The target was 16S rRNA (guanine(966)-N(2))-methyltransferase RsmD from Verrucomicrobiota.

Target sequence: MRITGGQARGITLVTPKGDATRPATDGMREAVFSSLGPRVNEAHFLDLFAGSGAYGLEALSRGASSGTWVERNGRAAGCIKKNIAAVGKSLRRELIDSNVVMADALTLPWSKPMLPDLVFIDPPYDIILEVHERLFSGLAKLLAAHPDPWIVFEMPGEIELAPEGWELVKRLGKGARQPSVRFYRRAT

Starting nanobody, numbered sequentially along the chain: QVQLQESGGGLVQAGGSLRLSCAASGSTFGIRIMGWYRQAPGKLRELVAAIDRSGGTKYADSVKGRFTISRDNAKNTVYLQMNSLKAEDTAVYYCNALRNVGFDYAEYWGQGTQVTVSS

In silico complex, binder last:
């Protein structure tokens, strides 16, 4: 697994061993960021269920300013910190206002609005149908002050989610039982 | 501590145009969202337009197609181009900025600039 584009392209990411959680493939992540385009520039991201931190780290390599990784697993959080150090060195940047929060994404303080421009959601596939309503309800509160937040949600191709108040604007990946990525923005 | 300074308000005839500016100074690192609100006498303050650092925008329905928000991130300045002005656009216009603070934000307001649209 490695950074696919931007200034830190080619940096290999350390990943948690033996975990059932799988981060997005390099190819899918590249397609996601190609689709996001200039929206990544100077963005602040929130990387929920961060794993190795690959989504947020790719965003930084491609011009994001900062972000927050949320990961409840201590070994995975440790991997994210190592990867931040490697990517930050390659970018020749101090990563001010970027942090790793060791927490369950489902228990975040949703009542306090936050201003991420991009939210990455890559949970374990087997929990998506159980937790998606809670996630979108929390995100609606968290993002209330933001004029145009985008949600990037990885899920198996057979899952169909149409969250109230959110419009699906793009889908990557077509096959059932294969990875897909859905892009949501606030419905008008 | 963020300080916001508005300029560009004034008196204009209906159908005319004005361009408002708002410059942020002080601790401007971490400002994510800038925008404009307005308040007419006896009315609640309402959102006019807001813009994120990447250029994503939101407009009140009453101003869509007439007003355009833009920003210069290097100067920490937000602009509101107001075209086809109507009498109902008469209000005090306030600059607003939101700065990230952990899982929250700090909110800052300018002192306001008067826009008066005469018929």

All structures and binding outcomes here were computational predictions, and none was measured.

## Mutant 1: N100M

With N100M, in CDR3, the modelled interface improved over the starting design. The binder's Asn100 had hydrogen-bonded to the backbone of target Leu115. Methionine gave up that bond but lay against both Met114 and Leu115, suggesting that this greasy patch suited a hydrophobic partner. This mutant became the running best.

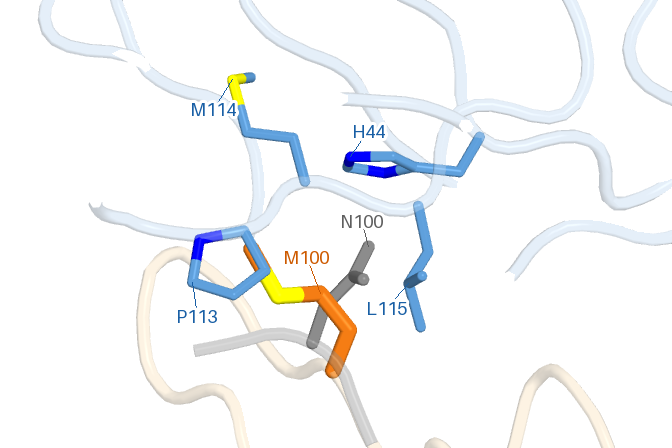
N100M beside target Met114 and Leu115, with the old side chain gray, the new one orange and target residues blue. These views use one predicted model apiece and draw its polar contacts as dashes; the discussion ignores those that don't recur across predictions.

## Mutant 2: I33E

I33E, in CDR1, made the modelled interface deteriorate sharply. Isoleucine had rested against the target's Leu115, His146 and Pro147, whereas the mutant could not be placed reliably. Burying a charge against that largely nonpolar surface was probably costly.

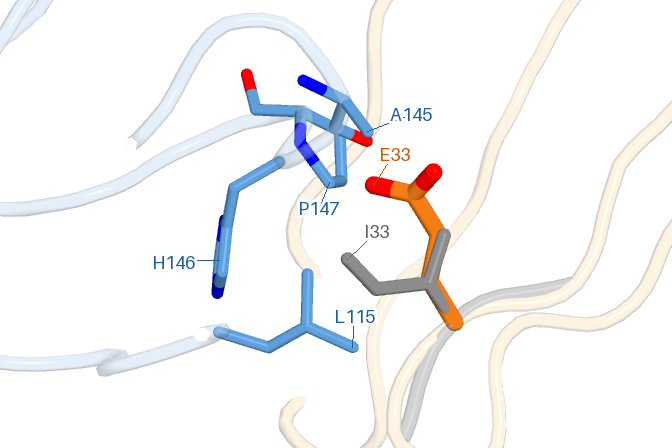
I33E laid onto the earlier pose, near target Leu115, His146 and Pro147.

## Mutant 3: F29H, R32I, F103L

We next come to F29H and R32I in CDR1 with F103L in CDR3, where the modelled interface deteriorated severely, leaving no trustworthy pose. The binder's Phe29 had only grazed the target, but its Arg32 had formed a salt bridge with target Asp117, and its Phe103 had leaned on target Thr68, Asn99 and Val101. Losing the salt bridge was a plausible cause, though not an isolated one.

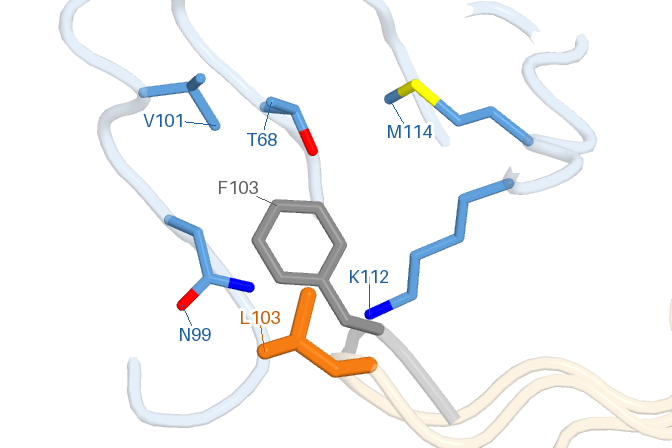
F103L laid onto the earlier pose, near target Thr68, Asn99 and Val101.

## Mutant 4: F29R, R32Y, I51E

Combining F29R, R32Y and the CDR2 substitution I51E brought a large deterioration in the modelled interface. Again, no dependable pose emerged. The binder's Phe29 and Ile51 had made little contact, so suspicion fell on Arg32, although a new charge at position 51 could also have disturbed the nanobody's fold.

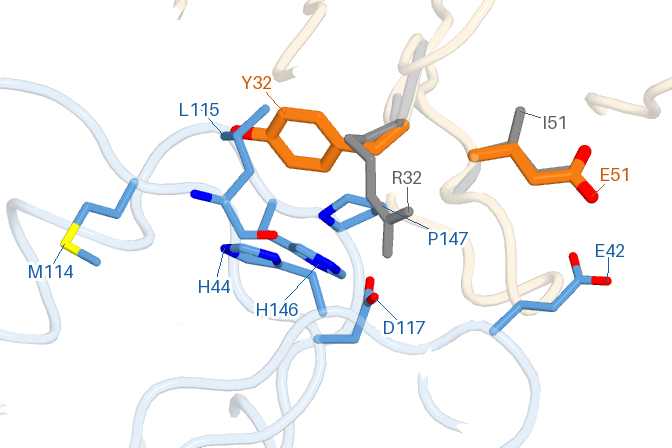
R32Y and I51E laid onto the earlier pose, near target Glu42, Asp117 and Pro147.

## Mutant 5: D52A

D52A, in CDR2, improved the modelled interface greatly. The aspartate had sat close to the target's Asp117 and Asp148, negative facing negative. Alanine kept contact with target Pro147, and the binder's Ser54 now hydrogen-bonded to target Asp117. Relief of repulsion was the likely explanation, and D52A joined N100M in the running best.

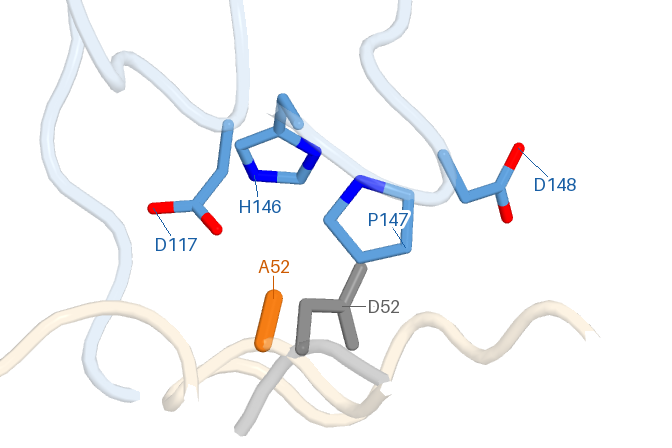
D52A beside target Asp117, Pro147 and Asp148.

## Mutant 6: I33V, M100I, D104G

Under I33V, M100I and D104G together, the modelled interface was essentially unchanged. Val33 still met target Pro147, and Ile100 touched target His44, as methionine by then did. Gly104, in CDR3, surrendered a salt bridge to target Lys112. Gains and losses may have cancelled, and the running best stayed.

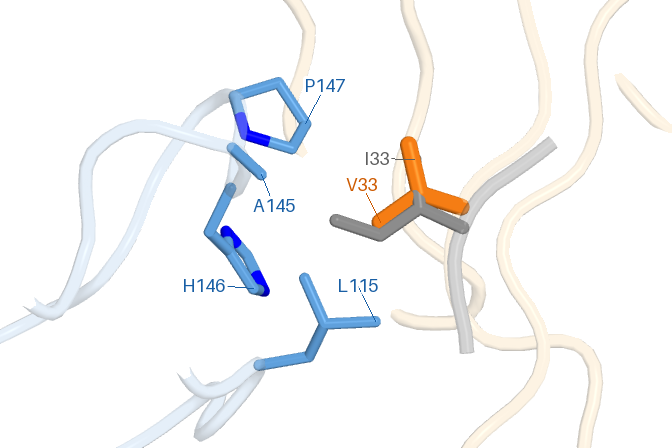
I33V beside target Leu115, His146 and Pro147.

## Mutant 7: S54R, G56W, D104K

The modelled interface deteriorated with S54R and G56W in CDR2 plus D104K. Arg54 brought positive charge near target Arg39, Trp56 hydrogen-bonded to target Asp117 and His146, and Lys104 found no stable partner. The nanobody shifted, and its Arg32 lost contact with target Glu42 and Leu115. Added bulk or repulsion may have displaced it, but no single substitution could be blamed.

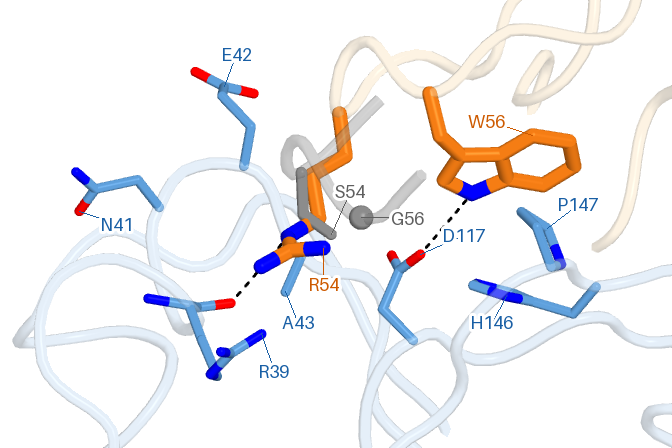
S54R and G56W beside target Arg39, Asp117 and His146.

## Mutant 8: R32H

R32H on its own caused a steep deterioration in the modelled interface. Arginine had reached both the backbone of target Glu42 and the carboxylate of Asp117. Histidine hydrogen-bonded to Asp117 and the Leu115 backbone, but lost the salt bridge and the Glu42 bond. Being shorter and mostly neutral, it was apparently a poor stand-in.

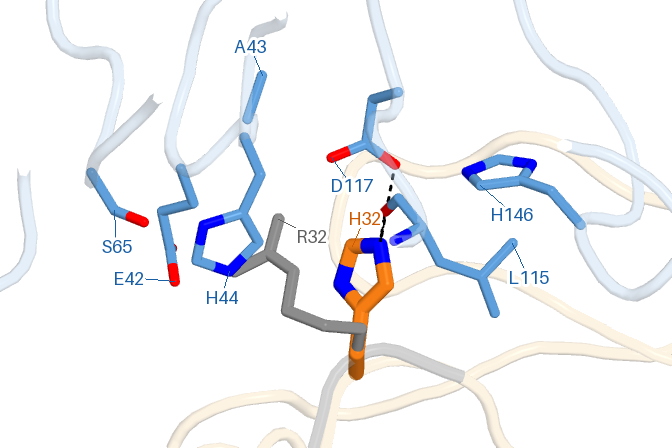
R32H beside target Glu42, Leu115 and Asp117.

## Mutant 9: G56K

After G56K, the modelled interface deteriorated drastically, and the binder's placement became uncertain. Glycine had only brushed the target's Pro147 and Asp148. Repulsion between lysine and target Arg39 was conceivable, but the contacts did not establish a cause.

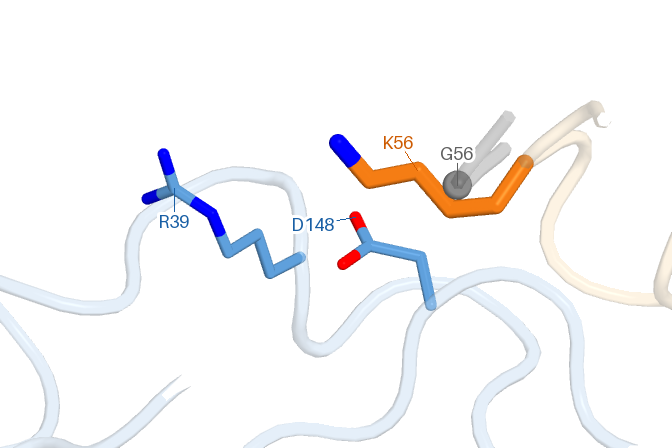
G56K near target Arg39 and Asp148.

## Mutant 10: I33L, R53N, K58R

I33L, together with R53N and K58R in CDR2, made the modelled interface deteriorate heavily. Leu33 and Arg58 both kept contact with target Pro147, but Asn53 traded a salt bridge with target Glu42 for a hydrogen bond to His44. The binder's Arg32 also lost its hold on target Glu42 and Asp117. Losing these charge pairs probably mattered, whichever substitutions were responsible.

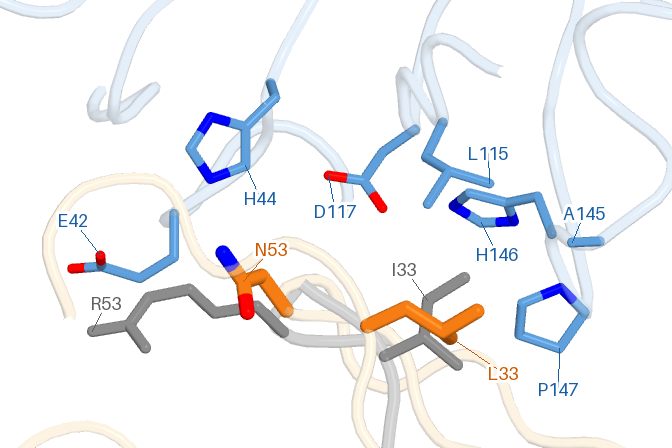
I33L and R53N beside target Glu42, His44 and Pro147.

## Mutant 11: R32F

For R32F, the deterioration in the modelled interface was large. Phenylalanine, unable to supply arginine's charge or hydrogen bonds, made no lasting contact. The pose moved, and the binder's Arg53 left target Glu42 for Asp117. This suggested that Arg32 had been holding the nanobody in register.

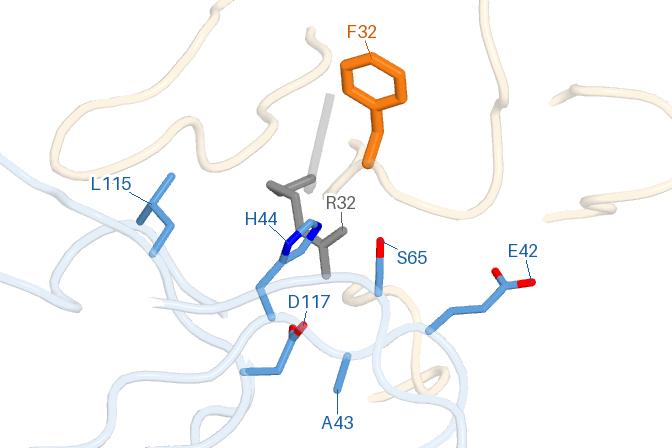
R32F near target Glu42, His44 and Asp117.

## Mutant 12: S54A, K58G, F103L

S54A, K58G and F103L together improved the modelled interface. Ala54 stayed against target Ala43 and Asp117 without serine's hydrogen bond. Gly58 largely withdrew from target Pro147, and Leu103 only skimmed target Met114, where phenylalanine had been seated. These thinner contacts did not explain the gain, but all three substitutions entered the running best.

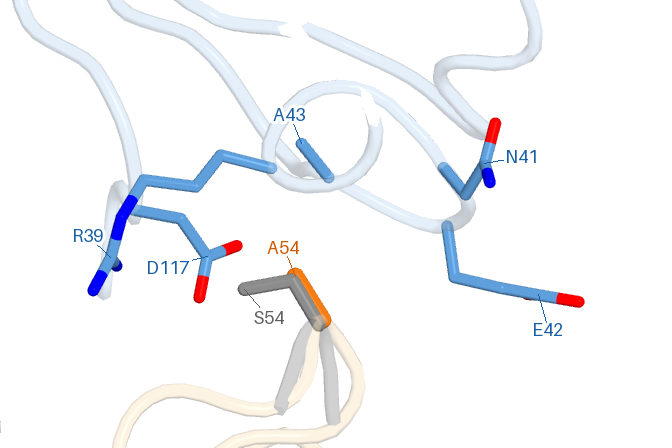
S54A beside target Ala43 and Asp117.

## Mutant 13: R32H

When R32H was made in this newer background, the modelled interface deteriorated. Histidine lay against target His44 and Leu115 and bonded to the latter's backbone, but arginine's links to target Glu42, Ser65 and Asp117 were gone. Once more, reach and charge seemed to count.

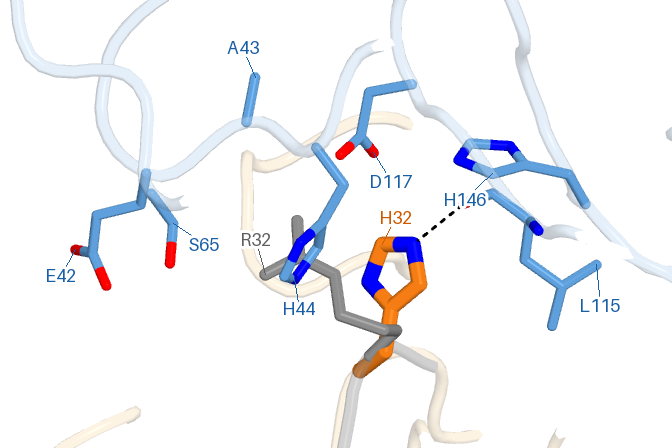
R32H beside target Glu42, Ser65, Leu115 and Asp117.

## Mutant 14: D104G

Made alone, D104G improved the modelled interface. By now the aspartate merely touched target Lys112, without a salt bridge, and glycine just grazed target Pro113. Shedding an unpaired charge or loosening the loop may have helped, though the contacts gave no clear answer. This mutant became the running best.

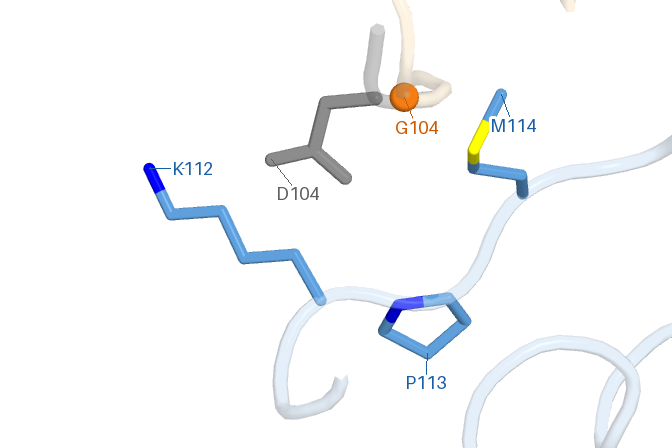
D104G beside target Lys112 and Pro113.

## Mutant 15: G56R

G56R led the modelled interface to deteriorate. Unlike glycine, arginine reached the target's Asp117, His146, Asp148 and Trp150, but it also approached target Arg39. That repulsion may have outweighed the new contacts, in keeping with the lysine result.

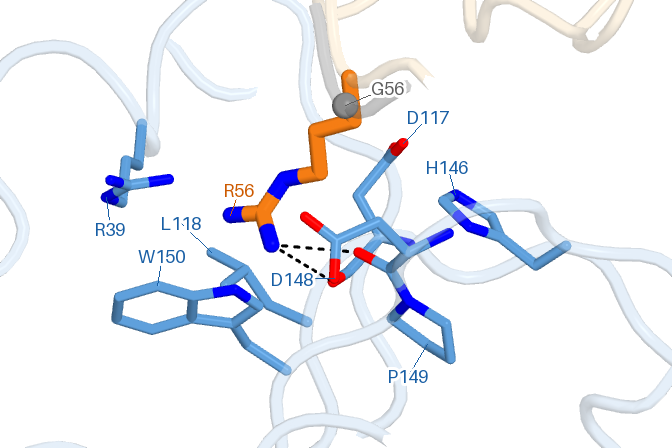
G56R beside target Arg39, Asp117, Asp148 and Trp150.

## Mutant 16: G56F

With G56F, the modelled interface held about level. The uncharged ring settled against target Arg39, Asp117, Leu118, His146, Asp148 and Trp150, while the binder's Ala54 lost touch with target Asp117. The extra contact brought no predicted benefit, so glycine stayed.

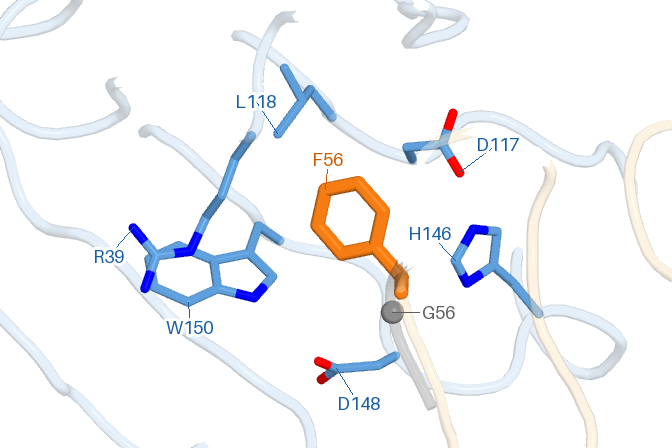
G56F beside target Arg39, Leu118, His146 and Trp150.

## The overall best and its lessons

Mutant 14 was the overall best, carrying D52A, S54A, K58G, N100M, F103L and D104G. Its modelled interface was confidently predicted and greatly improved over the start.

Final sequence: QVQLQESGGGLVQAGGSLRLSCAASGSTFGIRIMGWYRQAPGKLRELVAAIARAGGTGYADSVKGRFTISRDNAKNTVYLQMNSLKAEDTAVYYCNALRMVGLGYAEYWGQGTQVTVSS

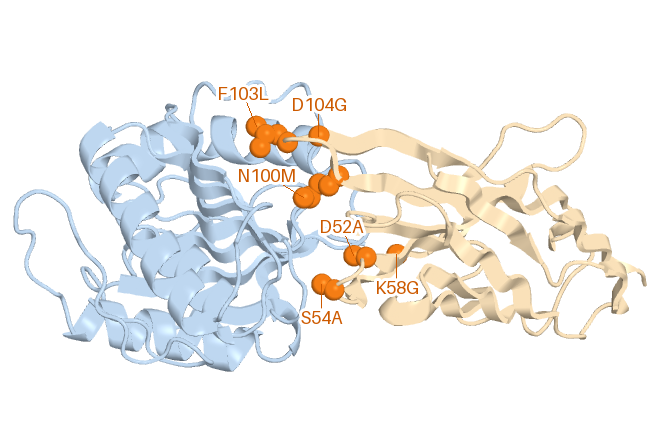
The whole final complex, with the target pale blue, the binder pale orange and side chains that differ from the start as orange spheres.

So what did this target want? Above all, the predictions favored arginine at binder position 32, spanning target Asp117 and the Glu42 backbone; every mutant that replaced it fared worse. Beside it, the binder's Arg53 paired with target Glu42.

Around those charges, the predictions favored hydrophobic side chains. The binder's Ile33, Ala50, Leu98 and Tyr105 covered the target patch around Leu115 and Pro147, while Met100 ended up against target His44, and Leu103 against target Thr68, Val101 and Met114. Small, neutral residues suited binder positions 52 and 104, and also 54 and 58, although those two were never tested singly.

The things to avoid, by these predictions, were negative charge at binder positions 33 and 52, and positive charge at position 56, near target Arg39.